Reading a Designed Binder Against a DUF1330 Domain Protein, One Replacement at a Time

The target is a DUF1330 domain-containing protein from Pseudomonadota, and the sequence shown may be one domain of it.

Target sequence: MSVYLIARVRIHDKDTYSKYTAISARLVAEYGGEFVARGGPSFCMEGAGFDGRLVIVRFPSAEQARAWYESPEYTAARAIRQPVSEAEFMVVEGVA

The binder is a small helical protein of 85 residues.

Starting design: SNLSLADLAGMTFEELMEMYKRLPPDNPEEKIVILARMLLTIADAEEEAPDDEEAQQEIKNEMAIFRRMAREYQERMKRQKEQNQ

A model of the two together, with the target as the first chain:
Amino acid sequence: MSVYLIARVRIHDKDTYSKYTAISARLVAEYGGEFVARGGPSFCMEGAGFDGRLVIVRFPSAEQARAWYESPEYTAARAIRQPVSEAEFMVVEGVA
Amino acid sequence: SNLSLADLAGMTFEELMEMYKRLPPDNPEEKIVILARMLLTIADAEEEAPDDEEAQQEIKNEMAIFRRMAREYQERMKRQKEQNQ
């Protein structure tokens, strides 16, 4: 069953973060992920909303999403973004 | 524990690899920063010379080295965690 990784990111250093995004796209693809949304324009329809970067990635399974996140390569990539951003990464099952 | 990505700016992939190899095994915070810088160096090189076949082959070689080192780092961290339990 497909799962959706939803990331909410506030970026403090856009130049450094942009280098991470090129790397993360490759690694997402290597683990079968597909970007559904990738930092495109967004707007709030109701409630407080979120004005930072929004990313949605579809993975074929929770196991694939976890394998990506815990991979040696992504562990290094994560070390690029964490000092320059604040992020929430959550995973939700798609409709069965 | 005070090493940053900025401290490593301007270092070559080879210099980063040698720095990594000289660190003691129980310096995981410094080692992950070096690996992150190596990955950045590869990404920068890919962007600078996308049509240069020789450069792209060297980048592929560097990526393979990086992947091996990153896997070794993670395996070492796993073994160290198991030994400390």

How does this starting design sit? It lays two helices, its second and third, on a surface built mostly from target helices. In the binder's helix 2, Leu39 rests on the target's Ile23, Ala76 and Ala77, Leu40 on Lys19 and Ile80, Ala36 on Ala79, and Ala43 on Ile23. Around this greasy strip lie charges: the binder's Asp44 pairs with the target's Lys19 and its Glu46 with Arg26, while its Arg37 sits uncomfortably near Lys19, a like charge. In helix 3, Phe66 covers the target's Glu73 and Ala76, Arg67 pairs with Glu30 and Glu73, Ala70 and Arg71 lie against Pro72, and Gln74 hydrogen-bonds to the backbone of Glu70 and to Thr75.

Every structure and every binding effect here is computed, not measured, and may turn out to be mistaken. The starting design is the first baseline; a replacement joins the baseline only if predicted affinity rises.

What happens if, in helix 2, Leu40 becomes isoleucine and Glu46 becomes methionine, L40I/E46M? Predicted affinity rises, and the pair becomes the new baseline. Ile40 keeps its predecessor's place on the target's Lys19 and Ile80. At 46 a salt bridge with Arg26 gives way to packing on that same residue. Perhaps methionine is content against the carbon-rich part of the arginine chain, but the two replacements came together, so neither can claim the gain.

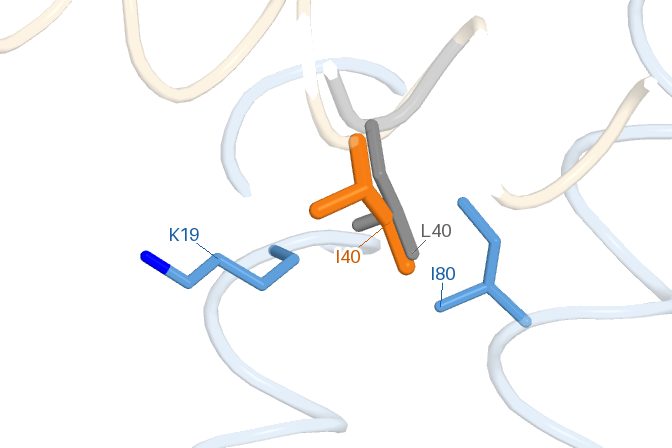
L40I on the binder, with the old side chain in gray, the new one in orange and the target's Lys19 and Ile80 in blue. Throughout, dashed lines are the polar contacts of just the one model drawn; the discussion ignores those that don't recur across predictions.

Suppose position 46 now takes an acid and helix 3 takes a large aromatic ring, M46D/A70W. Where does that lead? Predicted affinity falls sharply, and the baseline stays. Met46 had packed on the target's Arg26 and Ala70 on Pro72; with both changed, the model no longer settles on a trustworthy placement. Tryptophan is far bulkier than alanine and may not fit against Pro72, though this step cannot separate it from the aspartate.

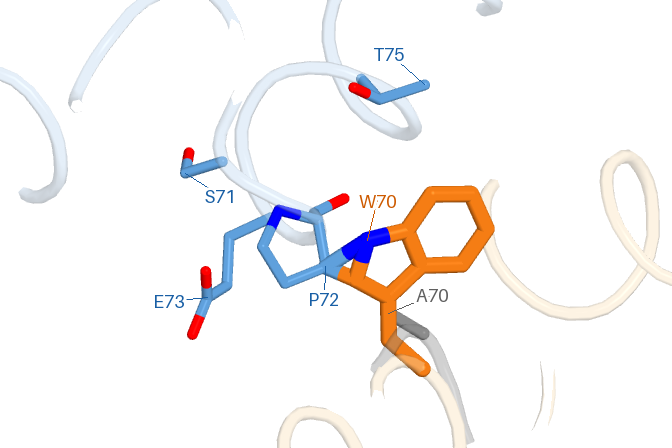
A70W on the binder, with the target's Ser71, Pro72, Glu73 and Thr75.

What if helix 2 gains a charge at one position and bulk at another, L35K/A43L? The answer is a large drop in predicted affinity, so the baseline is unchanged. Leu35 had only grazed the target's Ala76, while Ala43 lay against Ile23. Neither contact can be read with confidence afterwards. A charged lysine in place of a greasy leucine, or a larger residue where alanine fitted, could each be to blame.

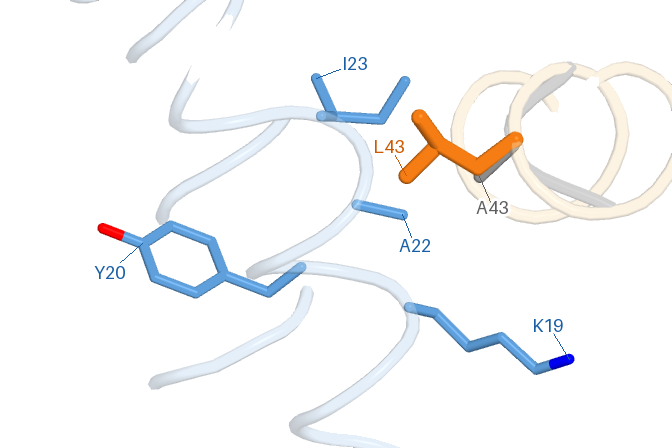
A43L laid onto the earlier design's pose, with the target's Lys19, Tyr20, Ala22 and Ile23.

Can Ile59, in helix 3, be trimmed to valine, I59V? Predicted affinity barely moves, and the baseline stands. Neither side chain holds a lasting contact with the target, which fits the flat result: one greasy residue replaces another, away from the interface.

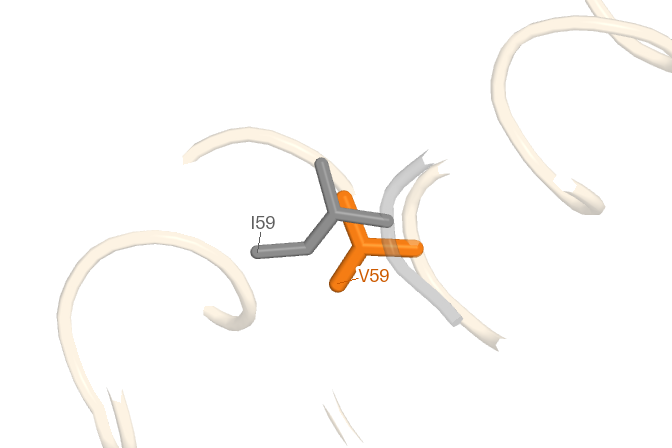
I59V on the binder, with no target residue near enough to be drawn.

And if the acid at position 44 in helix 2 grows longer by one carbon, D44E? Predicted affinity stays about level, so the baseline is kept. Aspartate both packs on the target's Lys19 and pairs with it; glutamate keeps the salt bridge without the packing. The likely reading is that the negative charge matters more than the exact length of the chain carrying it.

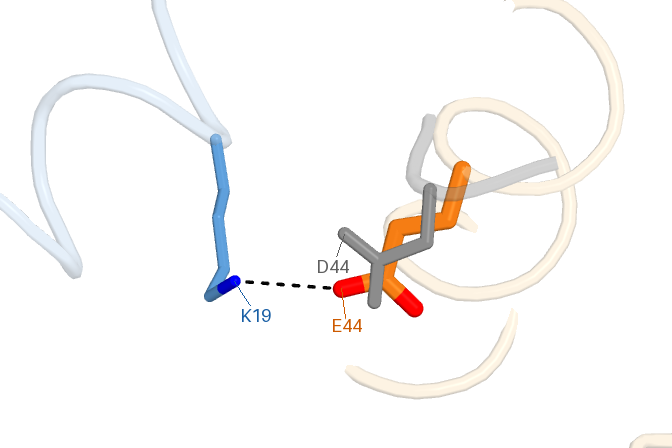
D44E on the binder, with the target's Lys19.

Three residues along the same helix, does Glu47 need its charge, or will E47A do? There is hardly any change in predicted affinity, and the baseline remains. In this baseline Glu47 has no stable partner on the target, so alanine gives up little that can be seen.

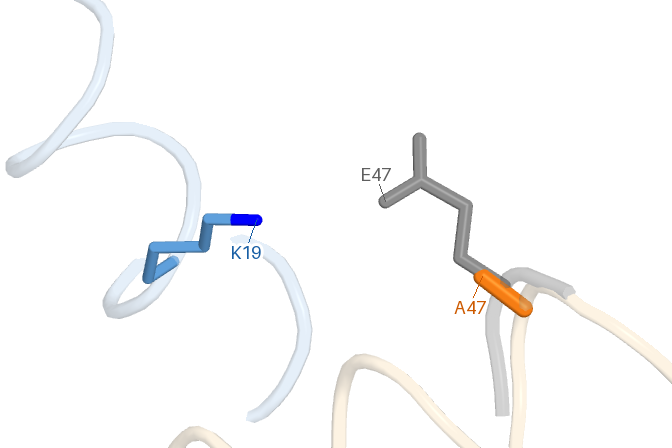
E47A on the binder, with the target's Lys19.

Now to helix 3: what follows from replacing a ring with a charged chain and shortening an amide, F66K/Q74N? Predicted affinity falls steeply, and the baseline holds. Phe66 had covered the target's Glu73 and Ala76, while Gln74 packed on Pro72 and hydrogen-bonded to the backbone of Glu70. The model finds no dependable pose for the pair. Asparagine, being shorter, may not reach as glutamine does, but the lysine could equally be at fault.

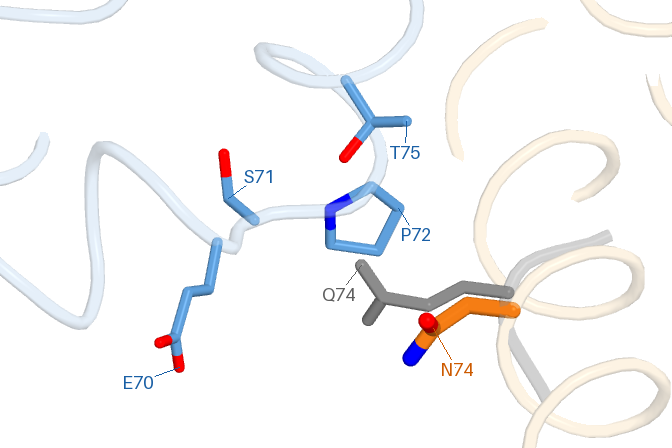
Q74N laid onto the earlier design's pose, with the target's Glu70, Ser71, Pro72 and Thr75.

Back in helix 2, how does the binder take a larger polar residue at 36 and a smaller greasy one at 42, A36Q/I42V? Badly, by the model's account: predicted affinity falls a long way, and the baseline is untouched. Ala36 had sat on the target's Ala79, whereas Ile42 had no steady contact. The placement again becomes unreliable. Glutamine's size and polarity look the likelier burden beside an alanine, yet the valine is not cleared.

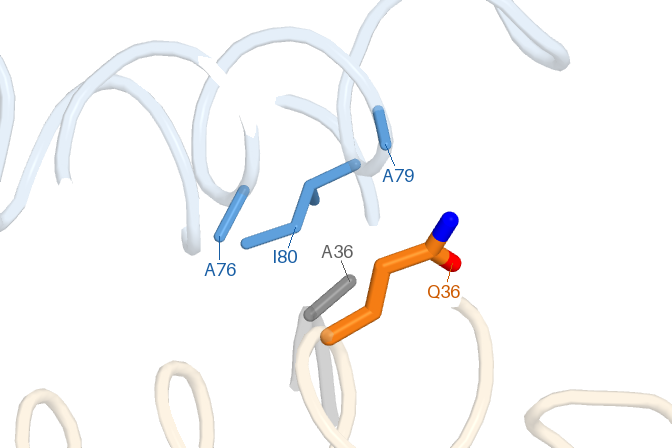
A36Q on the binder, with the target's Ala76, Ala79 and Ile80.

What does a branched side chain do at position 63 in helix 3, M63I? Predicted affinity falls, plainly though not drastically, and the baseline stays. The contacts do not explain it: Met63 has no steady contact with the target, and Ile63 even gains a faint one with Arg26.

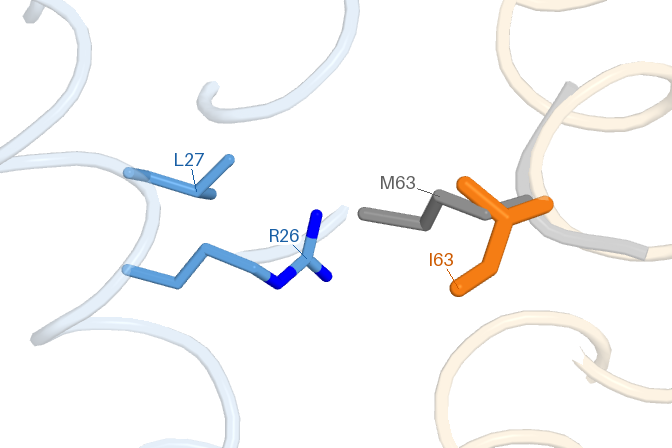
M63I on the binder, with the target's Arg26 and Leu27.

What if Phe66, in helix 3, gives up its ring for isoleucine, F66I? Here predicted affinity rises, and the replacement joins the baseline. The surprise is that Phe66's packing on the target's Glu73 and Ala76 disappears and Ile66 has no steady contact of its own. Elsewhere, the binder's Ile32 moves from Ala76 to Ala79, Ala36 adds Ile80 and Ala43 adds Lys19, while Met46 loses Arg26 and Arg67 loses Glu30. Perhaps the smaller side chain lets helix 2 settle better, an inference the contacts allow but do not prove.

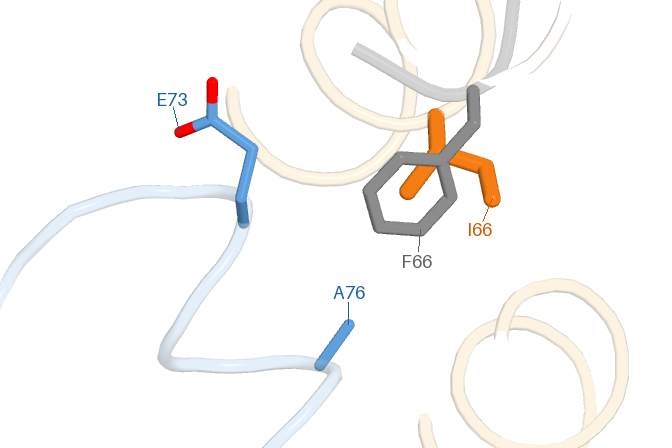
F66I on the binder, with the target's Glu73 and Ala76.

With that baseline in hand, do two valines in helix 2 matter, I34V/T41V? Predicted affinity stays much as it was, and the baseline does not change. Neither position has a steady contact with the target before or after, so there is little for the swap to disturb.

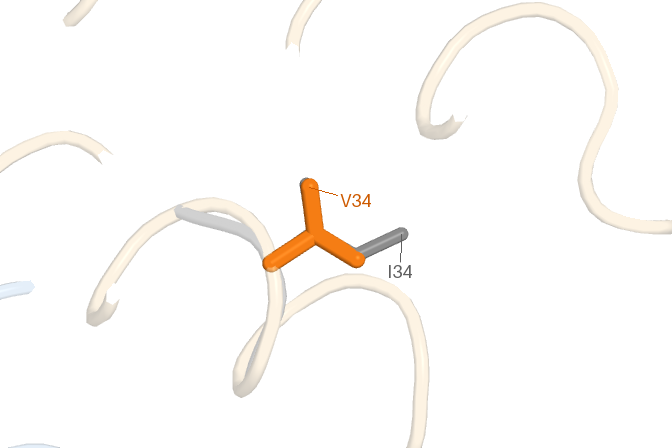
I34V on the binder, with no target residue near enough to be drawn.

Does position 40, in the middle of helix 2, accept a polar amide, I40N? Predicted affinity collapses, and the baseline stands. Ile40 had packed on the target's Lys19 and Ile80; with asparagine there, no believable pose remains. This replacement was made alone, so the loss is its own, and the probable reason is a polar group where a greasy one was buried.

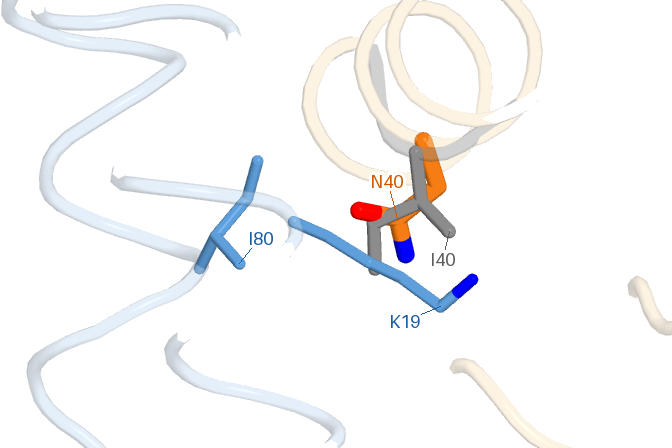
I40N on the binder, with the target's Lys19 and Ile80.

Is the answer for I59V in helix 3 any different now that the baseline has changed? No: predicted affinity is again nearly flat, and the baseline is kept. Ile59 now brushes the target's Arg26, and valine brushes it just as lightly. So small a loss of bulk seems to matter little at the edge.

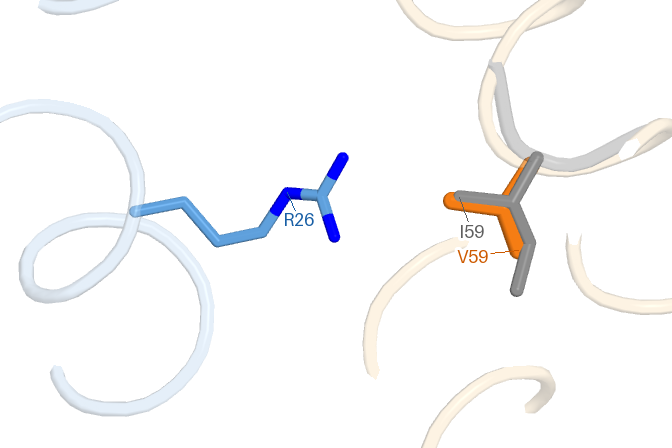
I59V on the binder, tried on the newer baseline, with the target's Arg26.

What about adding a positive charge in the loop near the binder's start, A6K? Predicted affinity shows no real shift, and the baseline remains. Neither alanine nor lysine finds a steady partner on the target here, so the new charge apparently has nothing to work with.

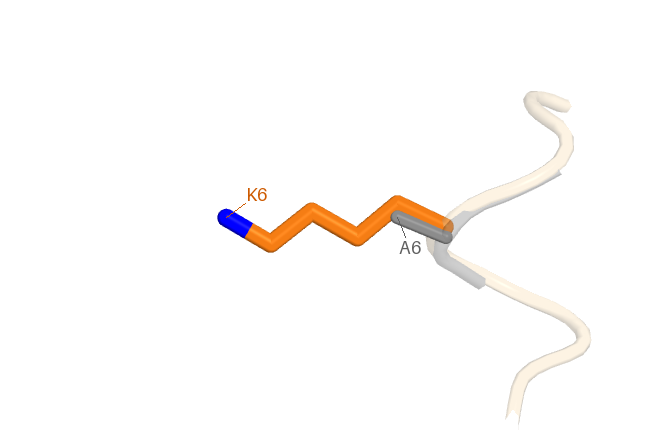
A6K on the binder, with no target residue near enough to be drawn.

Suppose two charged residues turn greasy at once, one in helix 2 and one in helix 3, E47L/R67F. Does more hydrophobic surface help? Predicted affinity falls, and the baseline stays. In this baseline Glu47 does pair with the target's Lys19, and Arg67 with Glu73. Leu47 only skims Ser18, Lys19 and Ala22, whereas Phe67 packs on Ile23, Leu27 and Glu73. Yet Ile32 and Ala36 lose packing on Ala79 and Ile80, and Leu39 loses Ala77. Two lost salt bridges may outweigh the new grease, though the pair cannot be divided.

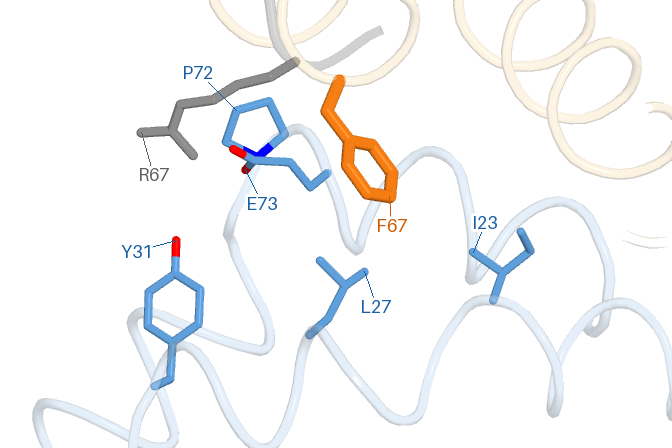
R67F on the binder, with the target's Ile23, Leu27, Tyr31, Pro72 and Glu73.

And if aromatic rings go in at position 40 of helix 2 and position 70 of helix 3, I40F/A70F? Predicted affinity falls heavily, so the baseline is retained. Phe40 still packs on the target's Lys19 and Ile80, and Phe70 touches Pro72, Glu73 and Ala76, more than alanine did. The cost appears elsewhere: Ile32 loses Ala79, and Ala36 loses Ala79 and Ile80. Bulk may be pushing the helices out of place, with either ring or both responsible.

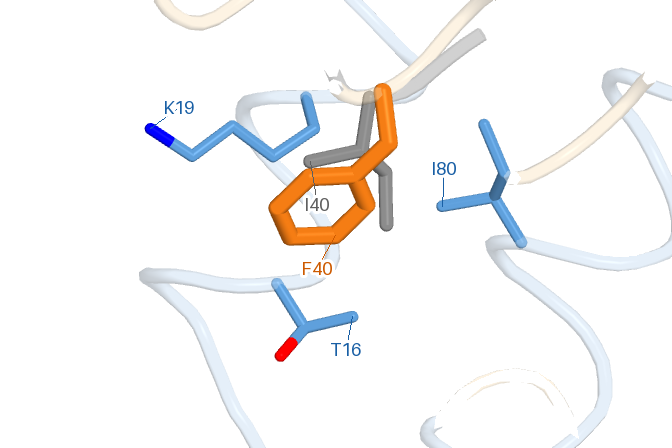
I40F on the binder, with the target's Thr16, Lys19 and Ile80.

What becomes of helix 2 when Ile42 turns polar, I42Q? Predicted affinity falls far, and the baseline holds. Ile42 packs on the target's Ile23 in this baseline; Gln42 has no steady contact. Ala36 and Leu39 also lose Ile80, and Ala43 loses Lys19. As a single replacement it carries the blame alone, and a polar amide is plausibly a poor match for Ile23.

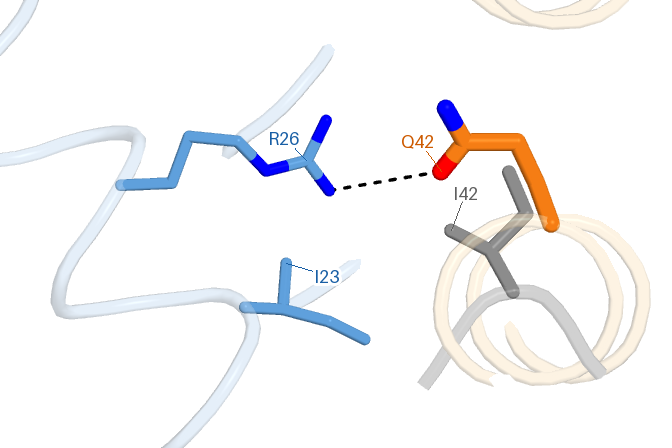
I42Q on the binder, with the target's Ile23 and Arg26.

Can helix 3 take the valine at 59 along with a new acid at 61, I59V/N61D? It can, with predicted affinity about where it was and the baseline unchanged. Val59 grazes the target's Arg26 as isoleucine did, and position 61 has no steady contact with either residue. The added charge has no evident partner.

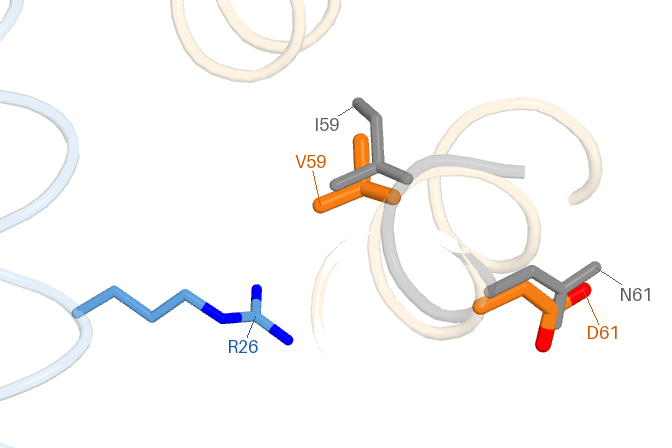
I59V/N61D on the binder, with the target's Arg26.

Last, does the shape of the greasy residue at position 32, near the start of helix 2, matter, I32L? Predicted affinity hardly stirs, and the baseline stays. Leucine packs on the target's Thr75 and Ala79 exactly as isoleucine does, as one might expect from two side chains of equal size and similar character.

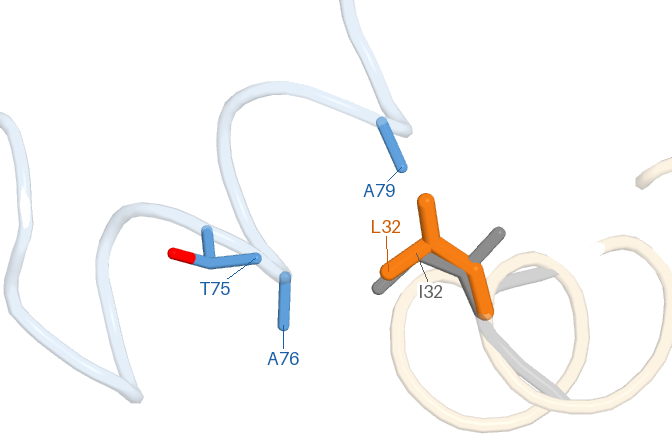
I32L on the binder, with the target's Thr75, Ala76 and Ala79.

The overall best is therefore the starting design carrying L40I/E46M and F66I, and its predicted affinity is far above the start's.

Final design: SNLSLADLAGMTFEELMEMYKRLPPDNPEEKIVILARMLITIADAMEEAPDDEEAQQEIKNEMAIIRRMAREYQERMKRQKEQNQ

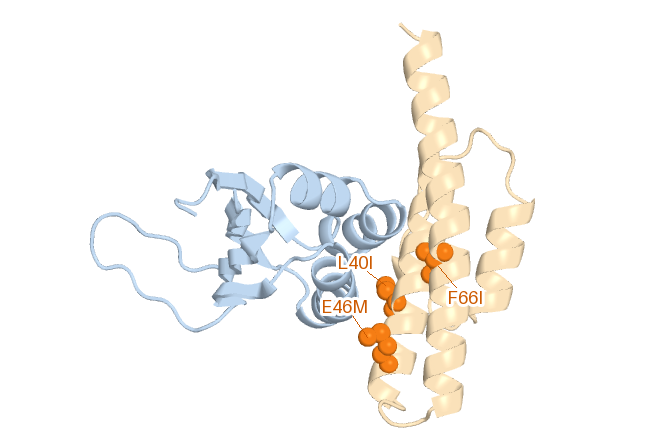
The whole final complex, with the target in pale blue, the binder in pale orange and the side chains that differ from the start as orange spheres.

What, then, does this target want from a binder? The predictions favor a greasy helix 2 laid over the target's Ile23, Ala76, Ala79 and Ile80. Position 40 wants a mid-sized aliphatic residue: asparagine alone is very costly, and phenylalanine fared badly in company with another ring. Position 42 wants to stay greasy, since glutamine alone is also very costly. Position 32 takes isoleucine or leucine equally well.

Small residues look right where the helices come close. Alanine at 36, 43 and 70 sits directly on the target, and every step that enlarged one of them did much worse, though always alongside a second replacement. At 66, isoleucine is preferred to phenylalanine, a reminder that losing a contact can accompany a better prediction. Met63 is best left alone, for reasons the contacts do not show.

Charge belongs at the rim. An acid at 44, aspartate or glutamate, answers the target's Lys19, and Arg67 answers Glu73. Glu47 also pairs with Lys19 in the final design, but its worth is uncertain: alanine cost nothing in an earlier baseline, and leucine was tried only together with the loss of Arg67. Gln74 reaches the backbone of Glu70 and Ser71 and is sensibly kept, although its shorter cousin was never tested alone. Methionine at 46 belongs to a favorable pair, its own share unknown.

Positions 6, 34, 41, 59 and 61 tolerate the changes tried and offer little to gain. What to avoid, on these predictions, is a polar side chain in the greasy strip of helix 2 and, more tentatively, bulk where alanine now fits.